Changing a minibinder against a staphylococcal helix-turn-helix protein

The target was a helix-turn-helix type 11 domain-containing protein from Staphylococcus, possibly just one domain of it. Its site was largely helical, with aliphatic and aromatic side chains bordered by polar and charged ones.

Target sequence: MNQPYRLLSIYTDLILGREVNKVYVANEWGVSCRTIQRDIAHIRNYMHESEEWHILDNPVIYDHETDSYYLNNDITENRNYYFDHAIKMIMKNKND

Starting binder, 87 residues: MESARERLIRRFERLARESGNPDARRLARDFARILASGNPERIKRWFGFAAHVFAEDPDDEGDDDDRRFIRDILEELAEFLRELFSQ

Modelled complex:
């Protein structure tokens, strides 16, 4: 199972406004629930380092009653310094 | 005249149908949906994380042609986004 695809799939569901059920996603990808918890922690770390998300203490909320994760509101912060950095990294590889 | 967004949608839809990697097919379908929404902020957010997980050198495995293909598509997407936000 390829972690980058799983991480991006979870992130995609979150930004589309979907709830991400821990057990359902674990079964879908054939991994443990603990692996899904680690994926969420990875996404949270990414968000904390991003200026777009870092002003929130808890950008990914866990609801223990539904055992699901979702974004803390539809936050549309400004154009992000990290977005420009990501473009530079991709474009630099192409030009080299 | 067809937009760069429409061309990228077709390339991801092709990947979603033709890749032998089911994870890559699912990703391609999700991104085609994000592109079709026309929401620049969702596209930007998706691109930022995609670049994070695919551009930060997991070892070049050599035997995962889908990762190289996705990186090539991300490069085209980067050019599209620079044009979009330069207006």
């Amino acid at each position: 199972m390829n972690q980058p695809y799983r991480l991006l799939s979870i992130y995609t569901d979150l930004i589309l406004g979907r709830e991400v059920n821990k057990v359902y996603v674990a079964n879908e990808w054939g991994v443990s629930c603990r692996t899904i918890q680690r994926d969420i922690a990875h996404i949270r770390n990414y968000m904390h380092e991003s200026e777009e998300w870092h002003i929130l203490d808890n950008p990914v909320i866990y609801d223990h009653e539904t055992d699901s994760y979702y974004l803390n509101n539809d936050i549309t912060e400004n154009r992000n310094y990290y977005f420009d950095h990501a473009i530079k990294m991709i474009m630099k590889n192409k030009n080299d | 005249m067809e937009s760069a967004r429409e061309r990228l949608i077709r390339r991801f839809e092709r990947l979603a149908r033709e890749s032998g990697n089911p994870d890559a097919r699912r990703l391609a379908r999700d991104f085609a949906r994000i592109l079709a929404s026309g929401n620049p902020e969702r596209i930007k957010r998706w691109f930022g994380f995609a670049a994070h997980v695919f551009a930060e050198d997991p070892d070049d495995e050599g035997d995962d042609d889908d990762r190289r293909f996705i990186r090539d598509i991300l490069e085209e997407l980067a050019e599209f986004l620079r044009e979009l936000f330069s207006q």

All structures and effects described here were computed, and none was measured. Each variant was built on the working design, the best up to that point, and compared with it.

In silico, the affinity of the F49L, H52L, I70V, E79F variant declined sharply. In binder helix 3, Phe49 had sat among target Leu7, Leu8, Tyr11, Ile43 and Tyr46, and His52 had hydrogen-bonded to target His42. The other two positions had only grazed the target. Leucines may have underfilled the pocket and forfeited that bond, but with four changes and no reliable pose, the cause remained open.

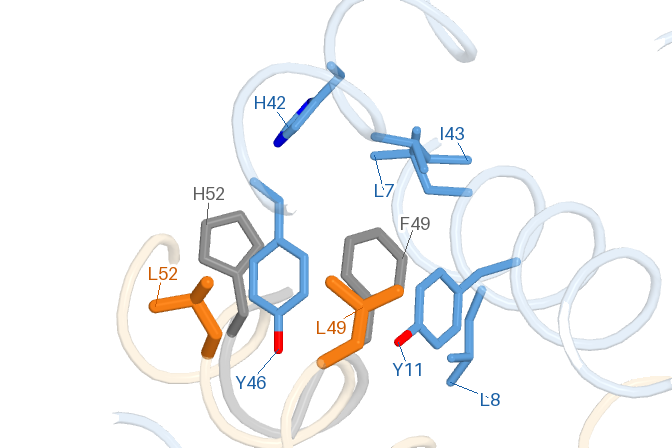
F49L and H52L laid onto the earlier pose near target Leu8, His42 and Tyr46, with old side chains gray, new ones orange and target residues blue. Only one of the repeated predictions is pictured each time, with dashes for its possible hydrogen bonds; the text follows the consensus of the predictions, so the two can differ.

With G48S, the binder was expected to bind more tightly. Gly48, in helix 3, had hardly reached target Tyr46, whereas serine made a backbone hydrogen bond with it and rested against target Tyr82. Binder Arg45 also switched its salt bridge from target Glu52 to Glu51. Serine probably filled a small gap and steadied the helix. This became the working design.

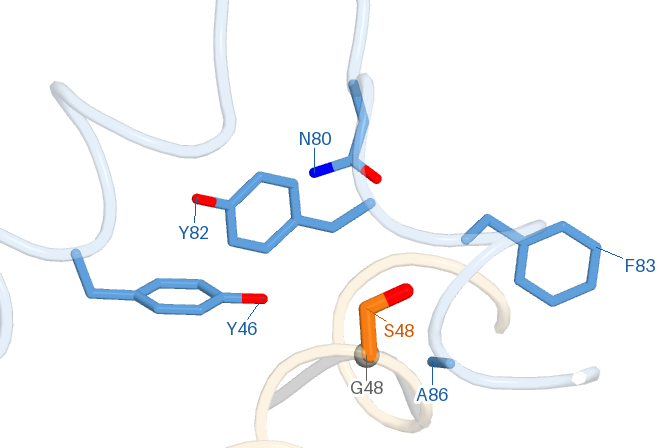
G48S beside target Tyr46 and Tyr82.

R45L with E79D lowered predicted binding. Leucine lay against target Trp53 and Ile75 but could not keep the arginine's salt bridge to Glu51. In helix 4, the shorter aspartate lost the bridge to target Lys94. Binder Phe49 and His52 lost hydrogen bonds as well, so the cost may have been spread across the interface.

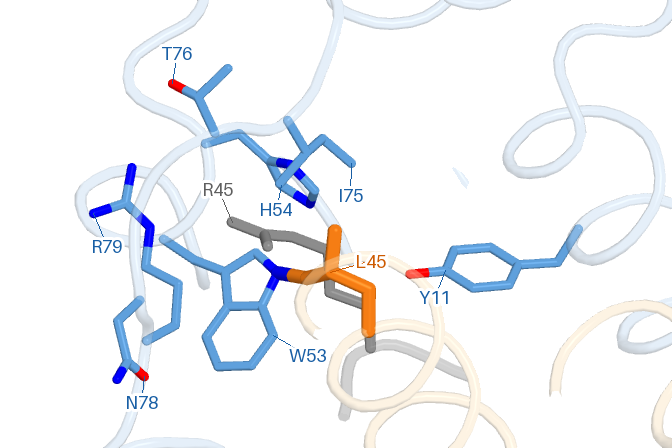
R45L near target Tyr11, Trp53 and Ile75.

The F85R variant's computed affinity declined. Phe85, near the end of helix 4, had leaned on target Phe83, while arginine found no lasting partner. Binder Ala78 and Glu79 also lost hold of target Met91, suggesting that the aromatic pair helped keep this helix in place.

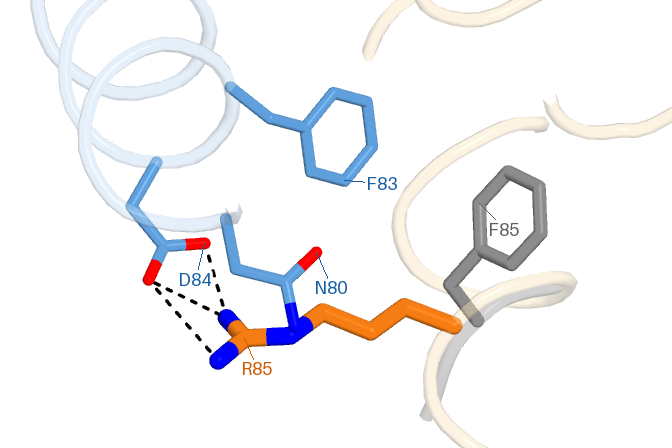
F85R next to target Phe83.

With D23N and D63H, tighter binding was expected. In helix 2, Asn23 kept the aspartate's contact with target Tyr5, added Trp29 and hydrogen-bonded to Asn2. A neutral amide can both donate and accept hydrogen bonds, which may suit this partly aromatic edge. Loop position 63 had no stable contact either way, though its contribution was not separated out. Both changes were carried forward.

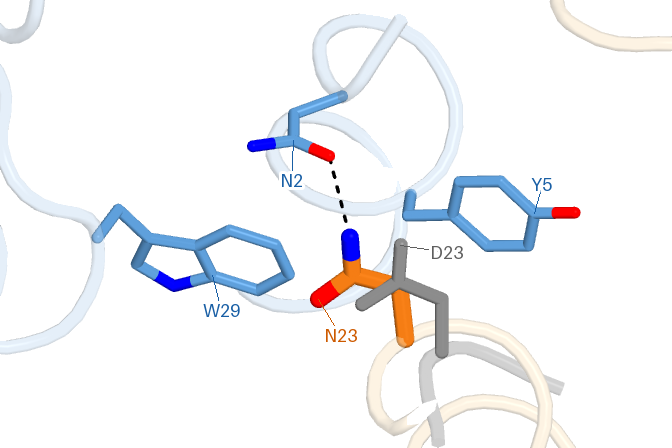
D23N among target Asn2, Tyr5 and Trp29.

N23Y with L74F caused a large drop in modelled binding. Tyr23 retained the asparagine's target partners, so its contacts did not explain the drop. In helix 4, however, Leu74 had met target Ile90 and phenylalanine did not, while binder Phe47 lost target Phe83 and Ala86. The larger ring may have disturbed the fit between helices.

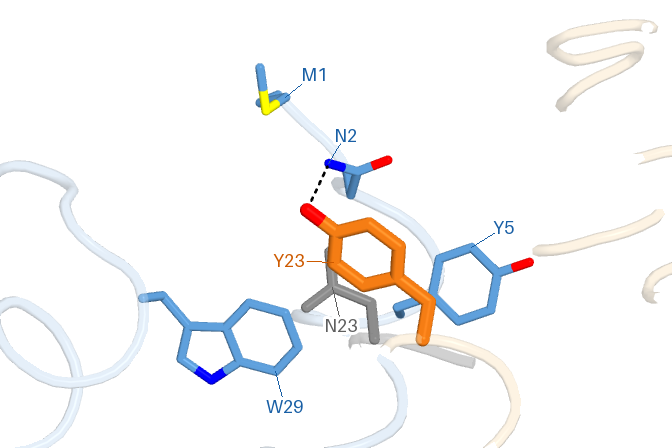
N23Y near target Asn2, Tyr5 and Trp29.

In silico, affinity fell steeply with W46H alone. Binder Trp46, in helix 3, had covered target Leu8, Thr12 and Ile15 and hydrogen-bonded to Thr12. Histidine offered less nonpolar surface, but the variant gave no dependable pose from which to judge the cause.

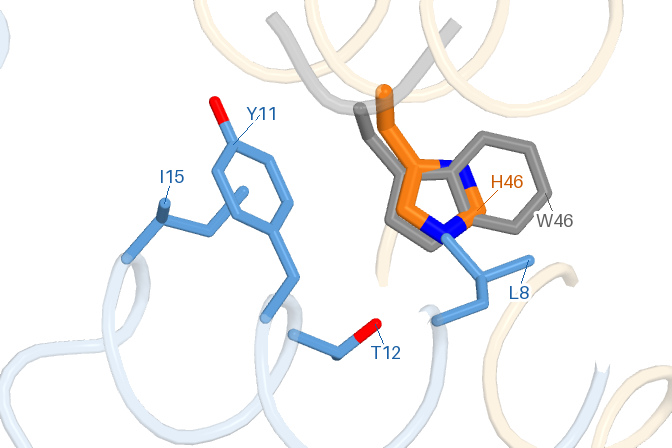
W46H laid onto the earlier pose near target Leu8, Thr12 and Ile15.

With I34V, R42L, W46H and A51V together, the binder was expected to bind more tightly. His46 now reproduced the tryptophan's contacts, including the bond to target Thr12. Leu42 packed against target Ile15, where arginine had bonded to the backbone. Val51 put more carbon against target Ala86 and Ile90, while Val34 drew back from Thr12, Ile15 and Leu16. Added hydrophobic packing may have compensated for the smaller ring, although no one change could be credited. Histidine's effect evidently depended on its company. All four entered the working design.

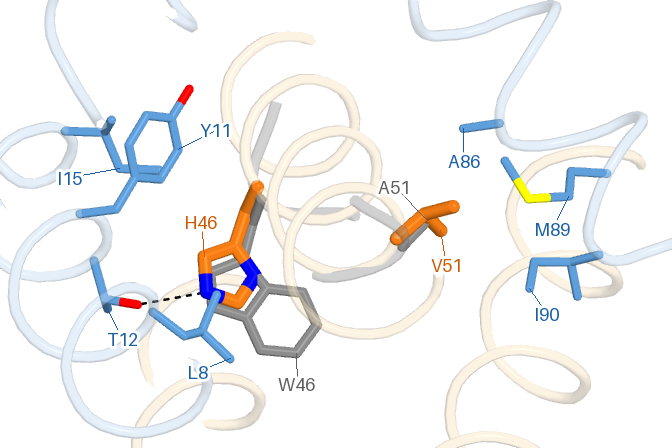
W46H and A51V with target Leu8, Thr12, Ala86 and Ile90.

The combination N23Y, H52F, D66Y and E75L reduced predicted binding. Tyr23 lost the hydrogen bond to target Asn2, Phe52 the one to His42, and Tyr66, in helix 4, the one to Tyr5. Leu75 extended its contacts from target Ile90 to Met91 and Lys94, but the extra packing apparently did not repay the lost polar interactions.

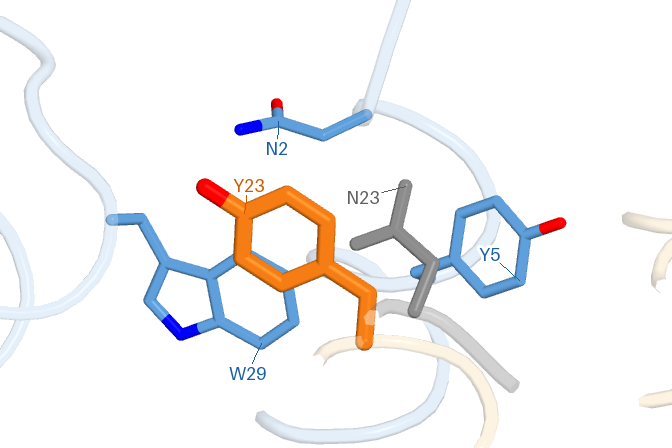
N23Y beside target Asn2, Tyr5 and Trp29.

The computed affinity of the K44E, R82L variant was on par with the working design, which was retained. Glu44, in helix 3, still lay against target Phe83 and added a hydrogen bond to Asn80. Leu82, in helix 4, reached target Ile87. Binder Leu42, Ser48 and Ala50 lost contacts, perhaps cancelling those gains.

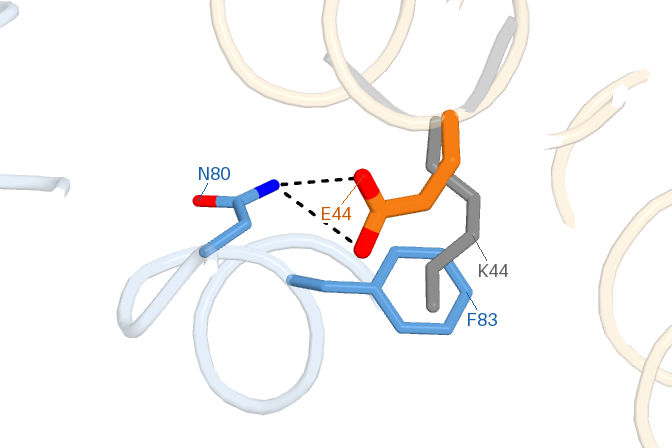
K44E beside target Asn80 and Phe83.

With R29H, R45N, A50M and F85R, much weaker binding was expected. The pose shifted, Asn45 traded the bridge with target Glu51 for contact with Trp53, and Arg85 again lost target Phe83. Position 29 had no lasting contact before or after. Met50 still met target Leu8, but binder His46 no longer did, so methionine may have crowded that spot. F85R had already been unfavorable alone.

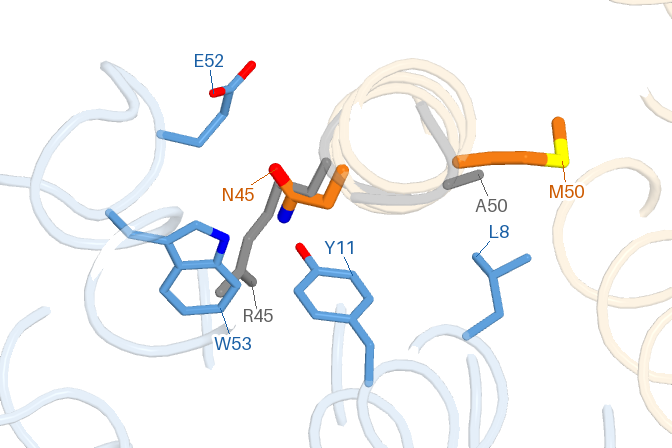
R45N and A50M near target Leu8 and Trp53, with the old binder laid onto the new pose.

Modelled binding dropped heavily with F31Y, R45E, H46L and R82D. The binder again moved. Glu45 paired with target Arg79 but came close to the like-charged Glu52, and Leu46 could not hydrogen-bond to target Thr12. Tyr31 only brushed the target, Asp82 made no stable contact, and binder Asn23 lost target Asn2 and Tyr5. Repulsion and lost hydrogen bonds were both plausible causes.

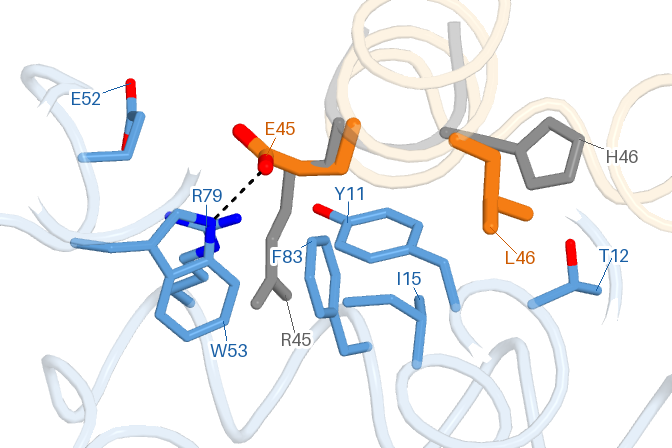
R45E and H46L near target Thr12, Glu52 and Arg79, with the old binder laid onto the new pose.

In silico, the S48L, F49Y, V53L, E61M variant's affinity was about unchanged. Tyr49 occupied the same pocket as phenylalanine, and Leu53 added target Leu8 to the valine's contacts with Pro4 and Leu7. Leu48 exchanged target Tyr82 for Glu52, and positions 48 and 49 both lost their backbone bonds to target Tyr46. Loop position 61 stayed clear. The pocket seemed to tolerate another aromatic ring, but nothing was carried forward.

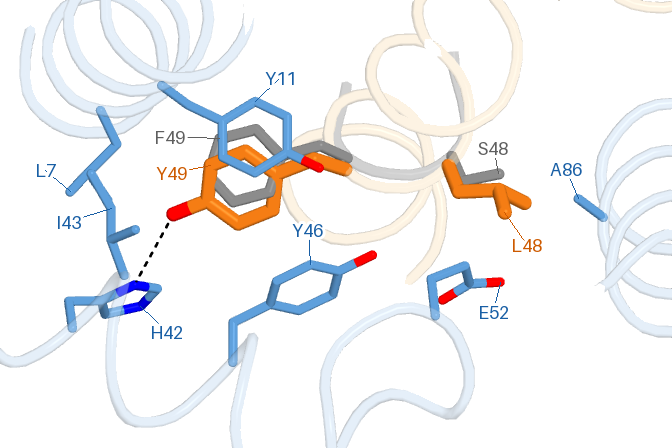
F49Y and S48L near target Tyr11, Tyr46 and Glu52.

With R82L alone, the binder was expected to bind about as tightly as before. Arginine had skimmed target Met91, whereas leucine settled against both Ile87 and Met91. Binder Ser48 and Ala50 again lost contacts, so a sensible hydrophobic match at the edge may have been offset near the center. It was not kept.

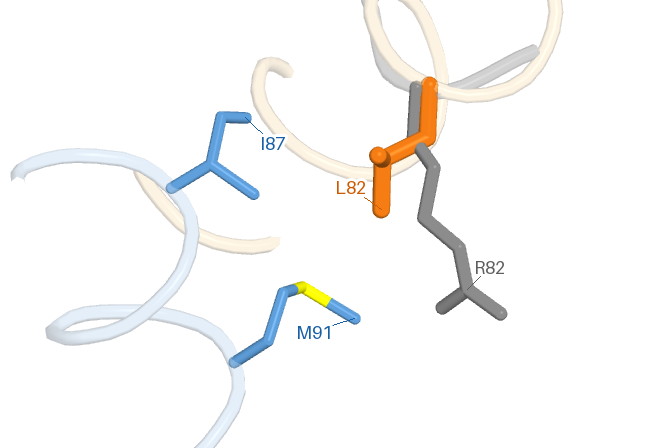
R82L against target Ile87 and Met91.

Predicted binding held steady with D57N. This loop aspartate had no lasting target contact, and asparagine only brushed target Pro4, so the charge probably mattered little there. The working design stayed as it was.

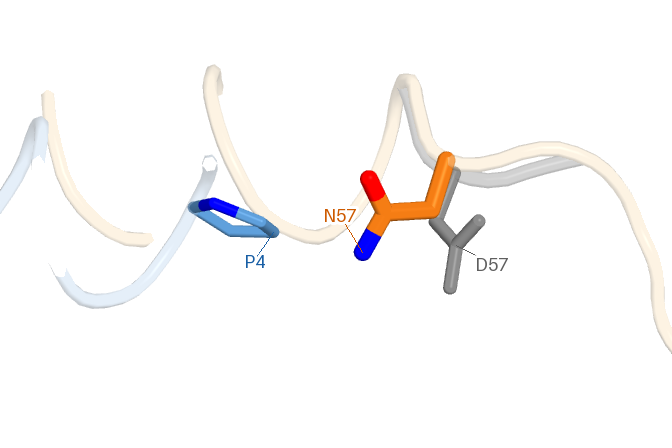
D57N near target Pro4.

The R45N, H46Q, D57N, R71M variant's computed affinity matched that of the working design. Asn45 replaced the bridge to target Glu51 with hydrogen bonds to Asn78 and Asn80, suggesting that the bridge was dispensable. Gln46 lost the ring's packing but kept the bond to target Thr12. Asn57 and Met71 made little or no contact. These changes were not adopted.

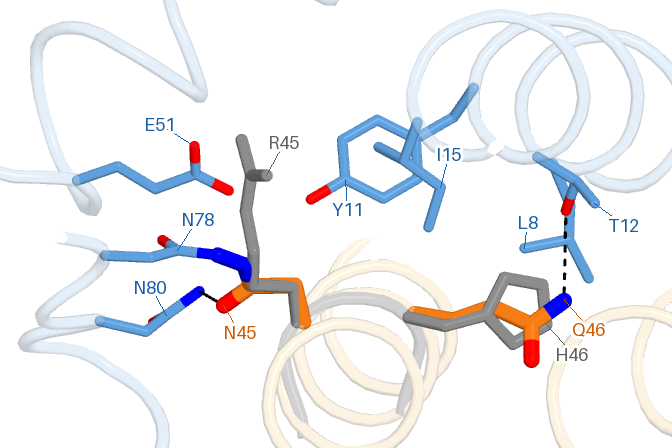
R45N and H46Q with target Thr12, Glu51, Asn78 and Asn80.

The best design overall carried D23N, I34V, R42L, W46H, G48S, A51V and D63H. It had a confidently modelled interface and was predicted to bind far better than the start.

Final sequence: MESARERLIRRFERLARESGNPNARRLARDFARVLASGNPELIKRHFSFAVHVFAEDPDDEGHDDDRRFIRDILEELAEFLRELFSQ

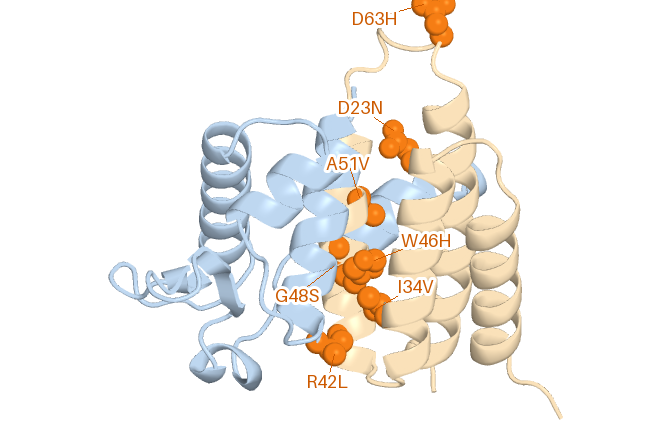
The final complex, with the target pale blue, the binder pale orange and side chains that differ from the start as orange spheres.

Taken together, the predictions favored an interface carried by binder helix 3. Every design that held its ground had an aromatic ring at 49, in the pocket of target Leu7, Leu8, Tyr11, Ile43 and Tyr46, with histidine at 52, the partner of target His42. Binder position 46 did best with a hydrogen-bonding side chain for target Thr12, though histidine worked only alongside other changes. Serine was preferred to glycine at 48. Binder Phe47, Val51, Val53 and Phe54 supplied the surrounding hydrophobic packing.

On the flanks, the predictions favored binder Phe85 against target Phe83, and the best design placed Asn23 by target Asn2, Leu42 on Ile15 and Leu74 on Ile90. Position 45 accepted arginine or, in one setting, asparagine. Arginine at 85 was the clearest thing to avoid. Less certainly, because they came with other changes, so were glutamate at 45, extra bulk at 23, 50 or 74, and nonpolar replacements at 46 or 52. Extra hydrophobic contact at 82 and removal of the charge at 57 brought no predicted gain.